Researcher: The target is a probable chorismate pyruvate-lyase from Pseudomonadota. The site mixes greasy side chains with acidic ones and exposed backbone, so a helical minibinder has to cover the nonpolar parts without stranding the polar groups.

The target sequence is MQSLFGVHWQSSPPADIMPSSALYAWLVDPASLTEKVRSICHQDFSVEVIYHQNHPAPECALSELSIAPGTALLHREVLLCDGQTPLVFASSVLPVPALTGRFADIQNLGTRPLGHWLFAEPVLKRSSMRYVRLASSAALFARLKHLHLENASLPGRKTLFTGADYPFLVSEFFLPTLALRLED

The starting binder is MKAIRYVINQAYALAMNVLAKAVQAGVSEEEYKELLRGLKEALSLLEKAFSRLVEEHGEEVEEVKERQ

Predicted complex (target, then binder):
Amino acid sequence: MQSLFGVHWQSSPPADIMPSSALYAWLVDPASLTEKVRSICHQDFSVEVIYHQNHPAPECALSELSIAPGTALLHREVLLCDGQTPLVFASSVLPVPALTGRFADIQNLGTRPLGHWLFAEPVLKRSSMRYVRLASSAALFARLKHLHLENASLPGRKTLFTGADYPFLVSEFFLPTLALRLED
Amino acid sequence: MKAIRYVINQAYALAMNVLAKAVQAGVSEEEYKELLRGLKEALSLLEKAFSRLVEEHGEEVEEVKERQ
């Protein structure tokens, strides 16, 4: 999760993405990426859960998430899929103390899309998007080796949802299968 | 059949790298669209060939089986 924090996240999409492309348009669109992906599936849309565990906060997370040292964070990794074809890798970090009341079910979310909670709750406000391109060898993608993305470079975005007791960080990385599907 | 699918996924990654390099090299929007069209056609042909292979050897999707 350390790759989700730090100064390499920028306010504009990667310069090597054609601004007139559908890929660029999707990266900057604040709408639910889950619903947009569902709308372009040829087979059955599904969520594959790769990782869903609580961990002590790393030092790099403390400022951005407004948390104290040792605060438990839920780290959740999923693939948004069209049949057997993964299109998006989502990596989310949520302070466990905020997972109460309306948000308590997030601890046991299963294959339900996190976006439903984030876009359905009026108390939550989305911050401005930040953008990056990460090599597939980055530690953030360590559980994706079965996708065989060697030598890939993945465009990603992140945002904070504020309004709960602590911010929720959501990141989404566009896999090559999605990027190539979006054009025309 | 899964192993072949995984290697095909690398072809998608390479296609995306080609597009990023083309943008870095300063290709026009028209040149970009032509390159993209060619890459998608090549990938489509690869997917069709793999689909025929799966039909000949069984389903691409493996069902979970109970241990015997």

Modeller: Every structure and effect here comes from a prediction model, with no binding measured. Each mutant is compared with the parent sequence, meaning the best design so far.

Researcher: Explain briefly how A13R with E29N changes binding.

Modeller: The pair is predicted to erode it severely. Binder Ala13, in helix 1, rests against target Ala152, and Glu29, in helix 2, hydrogen-bonds to target Ser20. The mutant cannot be placed reliably. Arginine may be too bulky here, but either substitution could be responsible.

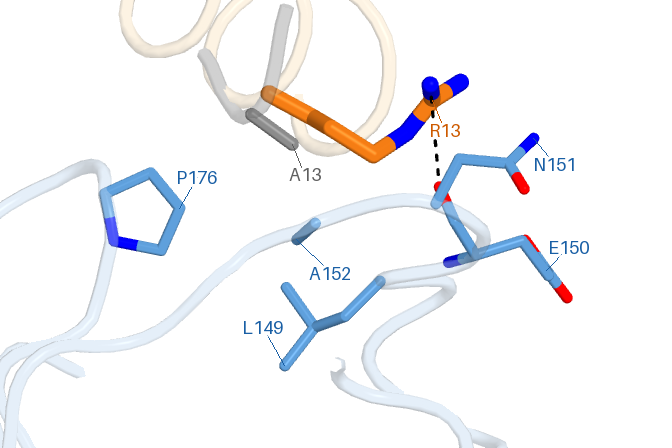
A13R near target Leu149 and Ala152, with the old side chain gray, the new one orange and target residues blue. The close-ups each come from a single predicted structure, whose polar contacts are dashed; the discussion ignores those that don't recur across predictions.

Researcher: Is binding preserved, improved or reduced following Y32K?

Modeller: Greatly reduced in the prediction, with no dependable binding arrangement. Binder Tyr32, in helix 2, lies against target Met18 and Ser21. A flexible, charged lysine probably cannot replace that broad aromatic surface.

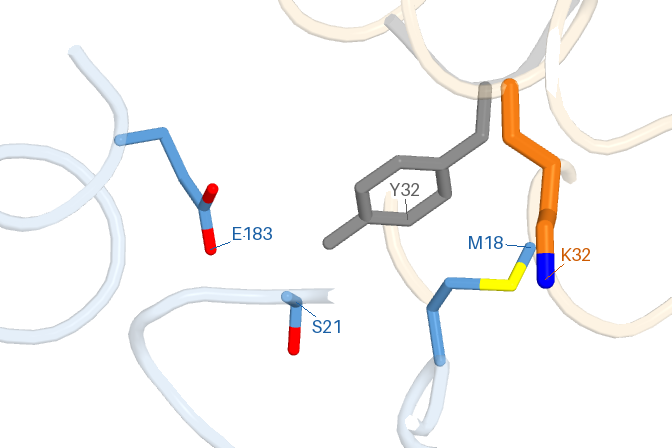
Y32K, overlaid on the earlier design's pose, with target Met18 and Ser21.

Researcher: Classify L19E as affinity-enhancing, affinity-reducing or neutral.

Modeller: Strongly affinity-reducing, as modelled. Binder Leu19, in helix 1, only grazes target Leu180, yet glutamate leaves the complex poorly defined. A negative charge may be costly beside that leucine and the target's acidic Glu183.

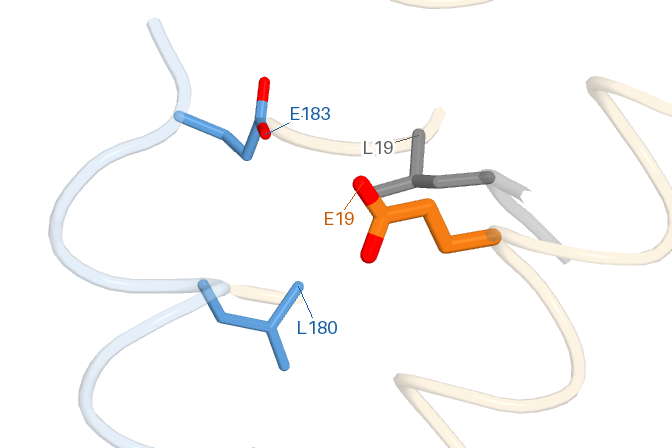
L19E with target Leu180 and Glu183.

Researcher: Could you help me understand how Y6L affects recognition of the target?

Modeller: Predicted recognition looks essentially the same. Tyrosine and leucine both lean on target His148 from helix 1, so the ring seems dispensable.

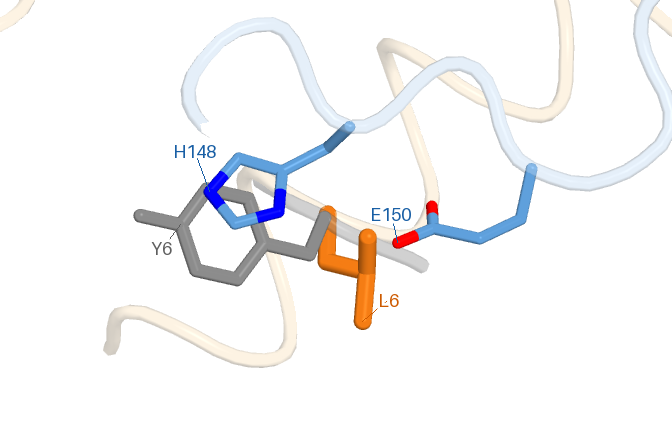
Y6L near target His148, with the old binder overlaid on the new pose.

Researcher: In which direction does A13V push binding?

Modeller: Sharply upward in the model. Valine keeps the contact with target Ala152 and also reaches Leu149, while binder Gln10 gains a hydrogen bond to the backbone of target Glu150. The added methyl groups probably fill a small nonpolar gap. This becomes the parent sequence.

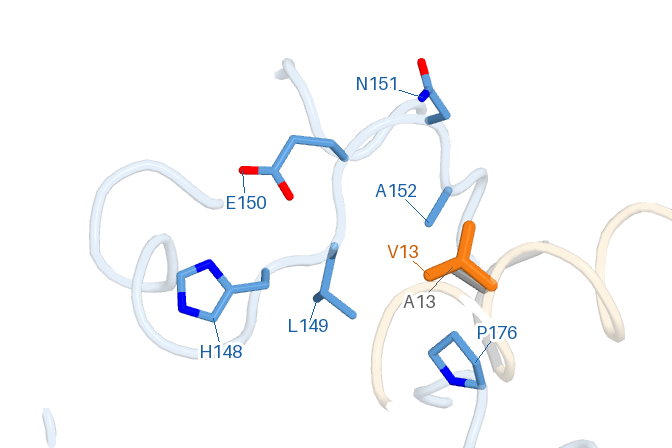
A13V with target Leu149, Glu150 and Ala152.

Researcher: Would I regret ordering Y6N with E66S?

Modeller: Not really; expected binding is about unchanged. Asn6 still meets target His148, and position 66, in helix 3, has no lasting target contact either way. Binder Lys40 shifts its backbone hydrogen bond from target Arg181 to Leu180, and binder Met16 loses target Pro155. Neither substitution is kept.

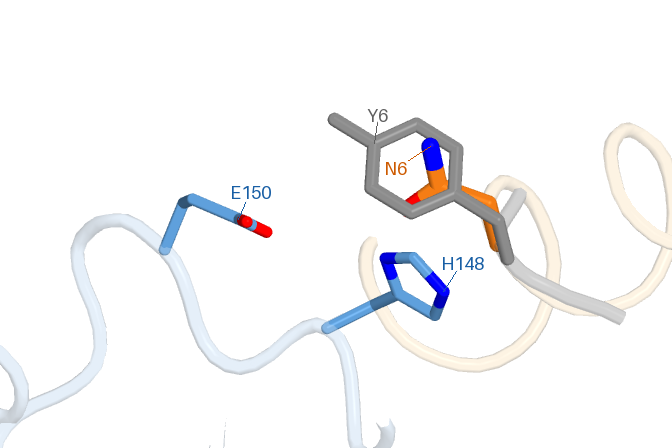
Y6N with target His148 and Glu150.

Researcher: What does K40R do to binding?

Modeller: It boosts predicted binding. Binder Lys40, in helix 2, touches target Leu180, hydrogen-bonds to the Arg181 backbone and forms a salt bridge with Glu183. Arginine retains these, adds a bond to the Leu180 backbone and lies along Arg181 and Glu183. Its broad guanidinium group can donate to several oxygens at once, which likely explains the gain. Binder Met16 slips off target Pro155, but Arg40 joins the parent sequence.

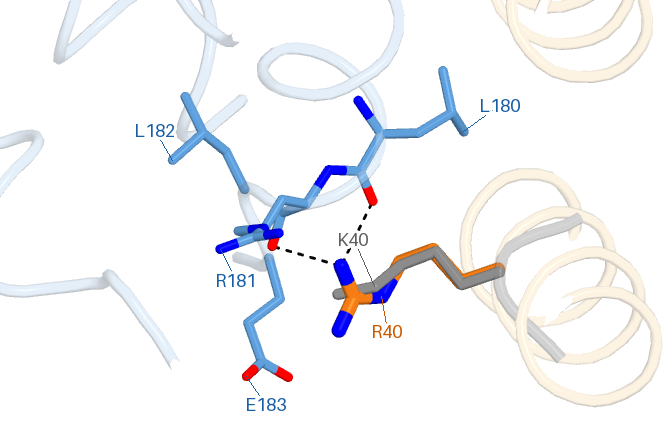
K40R with target Leu180, Arg181 and Glu183.

Researcher: Do V23E and R40I together preserve, improve or reduce binding?

Modeller: They reduce computed binding drastically, leaving no trustworthy complex. Binder Val23, in helix 1, sits against target Asp16, Ile17 and Met18, where glutamate could meet a like charge. Isoleucine cannot supply Arg40's hydrogen bonds or salt bridge. Either loss might suffice.

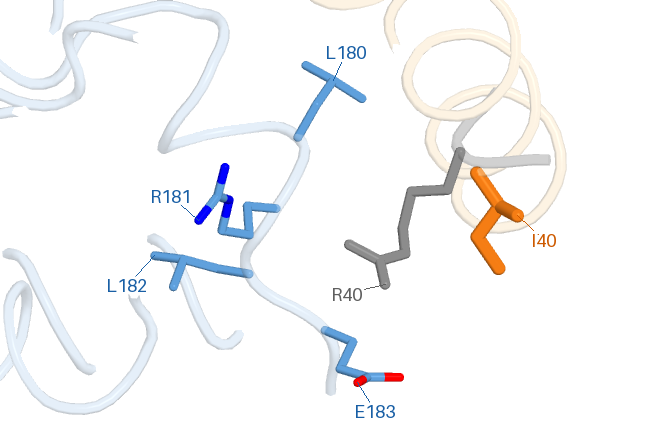
R40I, overlaid on the earlier design's pose, with target Leu180, Arg181 and Glu183.

Researcher: How would you classify V13A with A20Q for affinity?

Modeller: Heavily affinity-reducing, by prediction. Ala13 gives up target Leu149, and binder Gln10 loses its bond to the Glu150 backbone. Gln20, in helix 1, keeps target Asp16 and reaches Arg133, while binder Val23 loses target Ile17. Undoing the helpful valine probably contributes, but glutamine's own effect is unresolved.

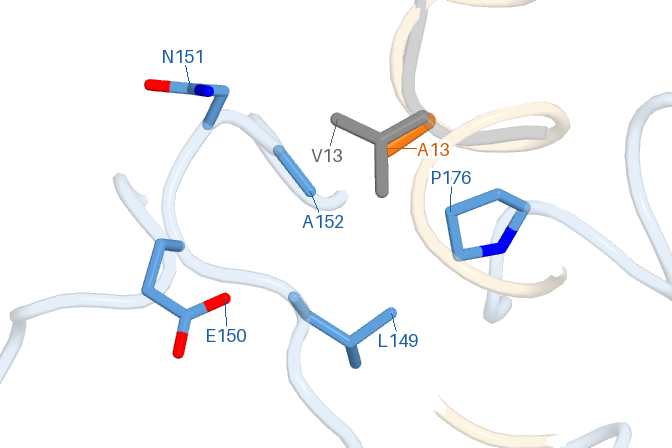
V13A with target Leu149 and Ala152.

Researcher: I wonder how Q24A affects recognition.

Modeller: Modelled recognition hardly changes. Binder Gln24, in helix 1, touches and hydrogen-bonds to target Asp16, whereas alanine makes no persistent contact. Perhaps water serves that aspartate about equally well. The parent sequence keeps Gln24.

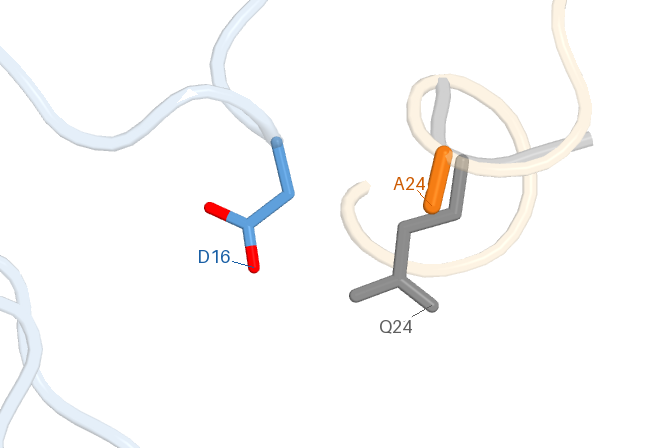
Q24A with target Asp16.

Researcher: Which way do E29R and R40W together move binding?

Modeller: Steeply downward in the prediction, with no convincing fit. The charge reverses at binder position 29, which hydrogen-bonds to target Ser20. Tryptophan at 40 cannot form the salt bridge to target Glu183 and is poorly suited to bonding with several backbone oxygens. I can't separate the effects.

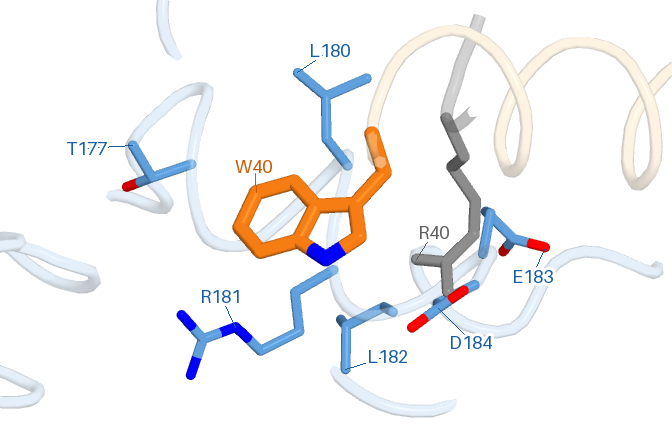
R40W with target Leu180, Arg181 and Glu183.

Researcher: Is Y6K with L36K something I'd regret ordering?

Modeller: No, it is expected to improve binding. Lys6 simply maintains contact with target His148. In helix 2, Leu36 only brushes target Leu180, Leu182 and Asp184, whereas Lys36 hydrogen-bonds to the backbone of Ala179 and Leu182 and forms a salt bridge with Asp184. Binder Glu29 loses its bond to target Ser20. The new contacts suggest that a positive charge suits position 36, though neither lysine appears alone. Both enter the parent sequence.

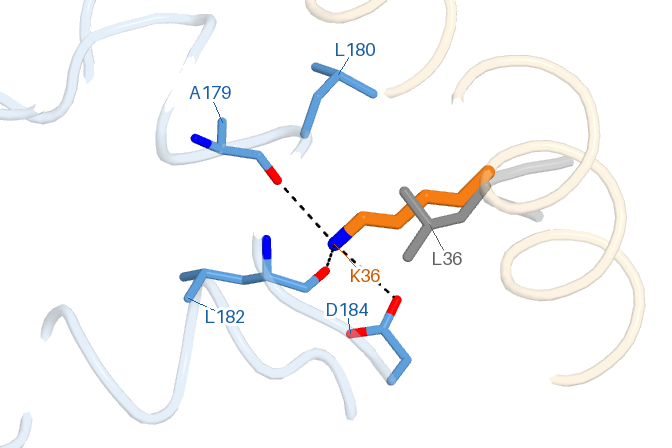
L36K with target Ala179, Leu182 and Asp184.

Researcher: Explain briefly how L39A changes binding.

Modeller: It leaves predicted binding about as is. Leucine and alanine both merely skim target Leu180 from helix 2, so size seems to matter little here. Leu39 stays.

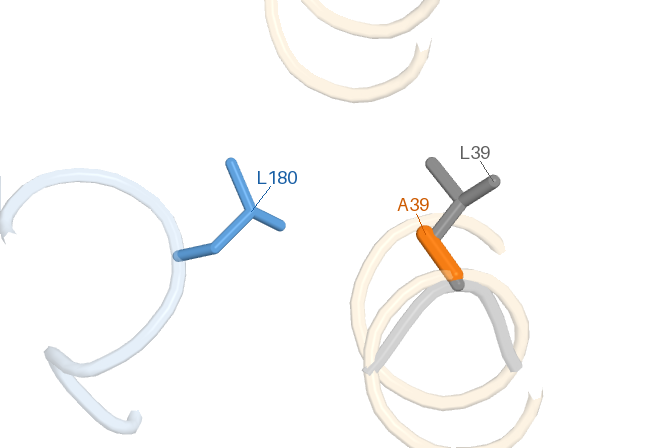
L39A with target Leu180.

Researcher: Is binding preserved, improved or reduced after V27I with K36N?

Modeller: Reduced, according to the model. Binder position 27, in a loop, hardly meets target Met18 with either residue. Asn36 touches target Glu183 but loses lysine's backbone bonds and Asp184 salt bridge. Binder Arg40 switches its salt bridge from Glu183 to Asp184 and releases the Arg181 backbone. The shorter, uncharged asparagine is the likelier cause, though it isn't isolated.

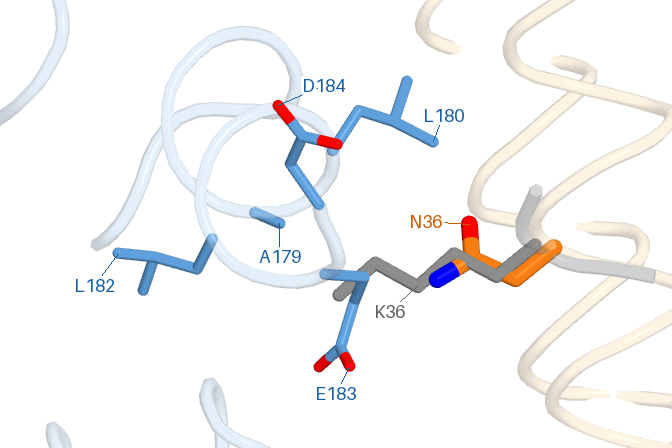
K36N with target Ala179, Leu182, Glu183 and Asp184.

Researcher: Classify E29H by its effect on affinity.

Modeller: Neutral, as computed. Binder Glu29 now only touches target Ser20, and histidine restores a hydrogen bond there without evident benefit. Neither that bond nor the negative charge seems essential. Glu29 remains.

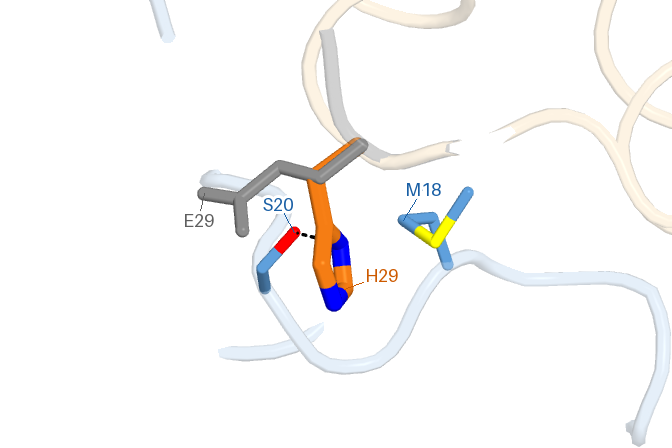
E29H with target Met18 and Ser20.

Researcher: Help me understand what L19T does to recognition.

Modeller: It looks much the same in the prediction. Binder Leu19 now rests on target Leu180, and threonine lets that contact go. This suggests glutamate's problem here is its charge, more than the missing leucine. The parent sequence is unchanged.

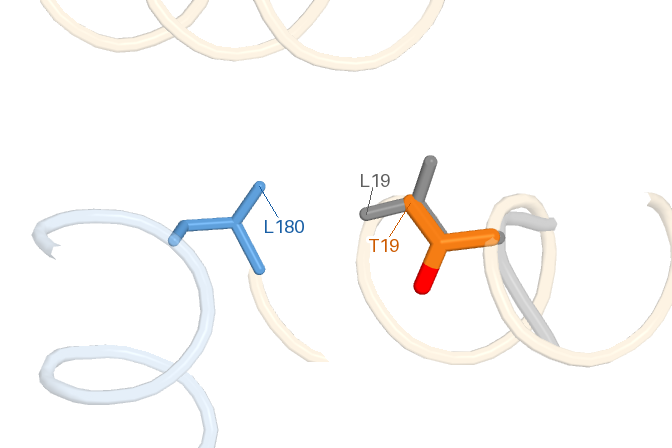
L19T with target Leu180.

Researcher: In which direction do M16K and Y32G push binding?

Modeller: Far downward, as modelled, with no reliable placement. Binder Met16, in helix 1, covers target Pro176 and Ala179, a nonpolar spot where lysine's charge is probably unwelcome. Glycine removes the ring from target Met18 and Ser21 and may loosen helix 2. Either could account for the drop.

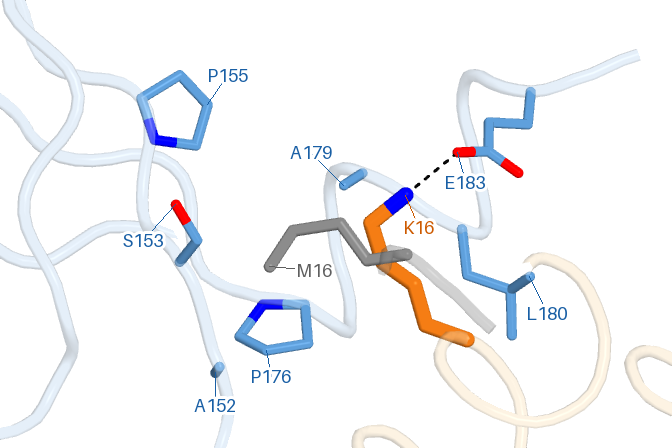
M16K with target Pro176, Ala179 and Leu180.

Researcher: Which design comes out best overall?

Modeller: The one carrying Y6K, A13V, L36K and K40R. It has a confidently modelled interface and is predicted to bind far better than the starting design.

Its sequence is MKAIRKVINQAYVLAMNVLAKAVQAGVSEEEYKELKRGLREALSLLEKAFSRLVEEHGEEVEEVKERQ

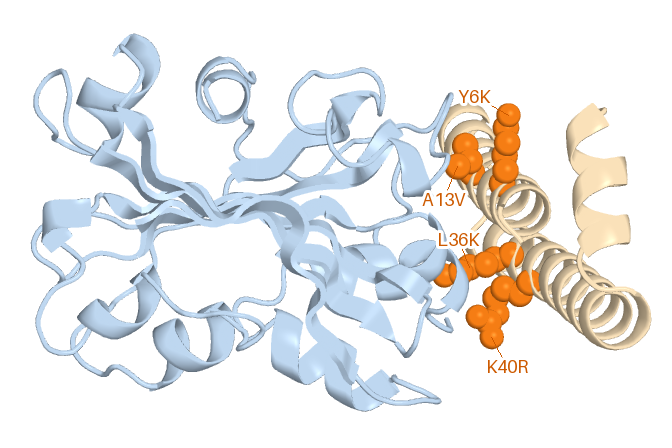
The final complex, with the target pale blue, the binder pale orange and side chains that differ from the start as orange spheres.

Researcher: So what does this target want from a binder?

Modeller: The predictions favor a compact nonpolar valine at binder position 13, against target Leu149 and Ala152, and an aromatic ring at 32, over Met18 and Ser21. They favor long, positive side chains facing the target's acidic tail and its backbone oxygens: arginine at 40 and, less certainly, lysine at 36.

Binder Asn9, Gln10 and Asn17 hydrogen-bond to the target backbone between Leu147 and Asn151, while Tyr12, Met16 and Val23 provide packing, though none is substituted alone. Positions 6, 24, 29 and 39 tolerate at least some change.

The predictions argue against glutamate at 19 and lysine at 32. On the weaker evidence of paired substitutions, they also discourage arginine at 13, lysine at 16, glutamate at 23, and giving up the positive charge at 36 or 40.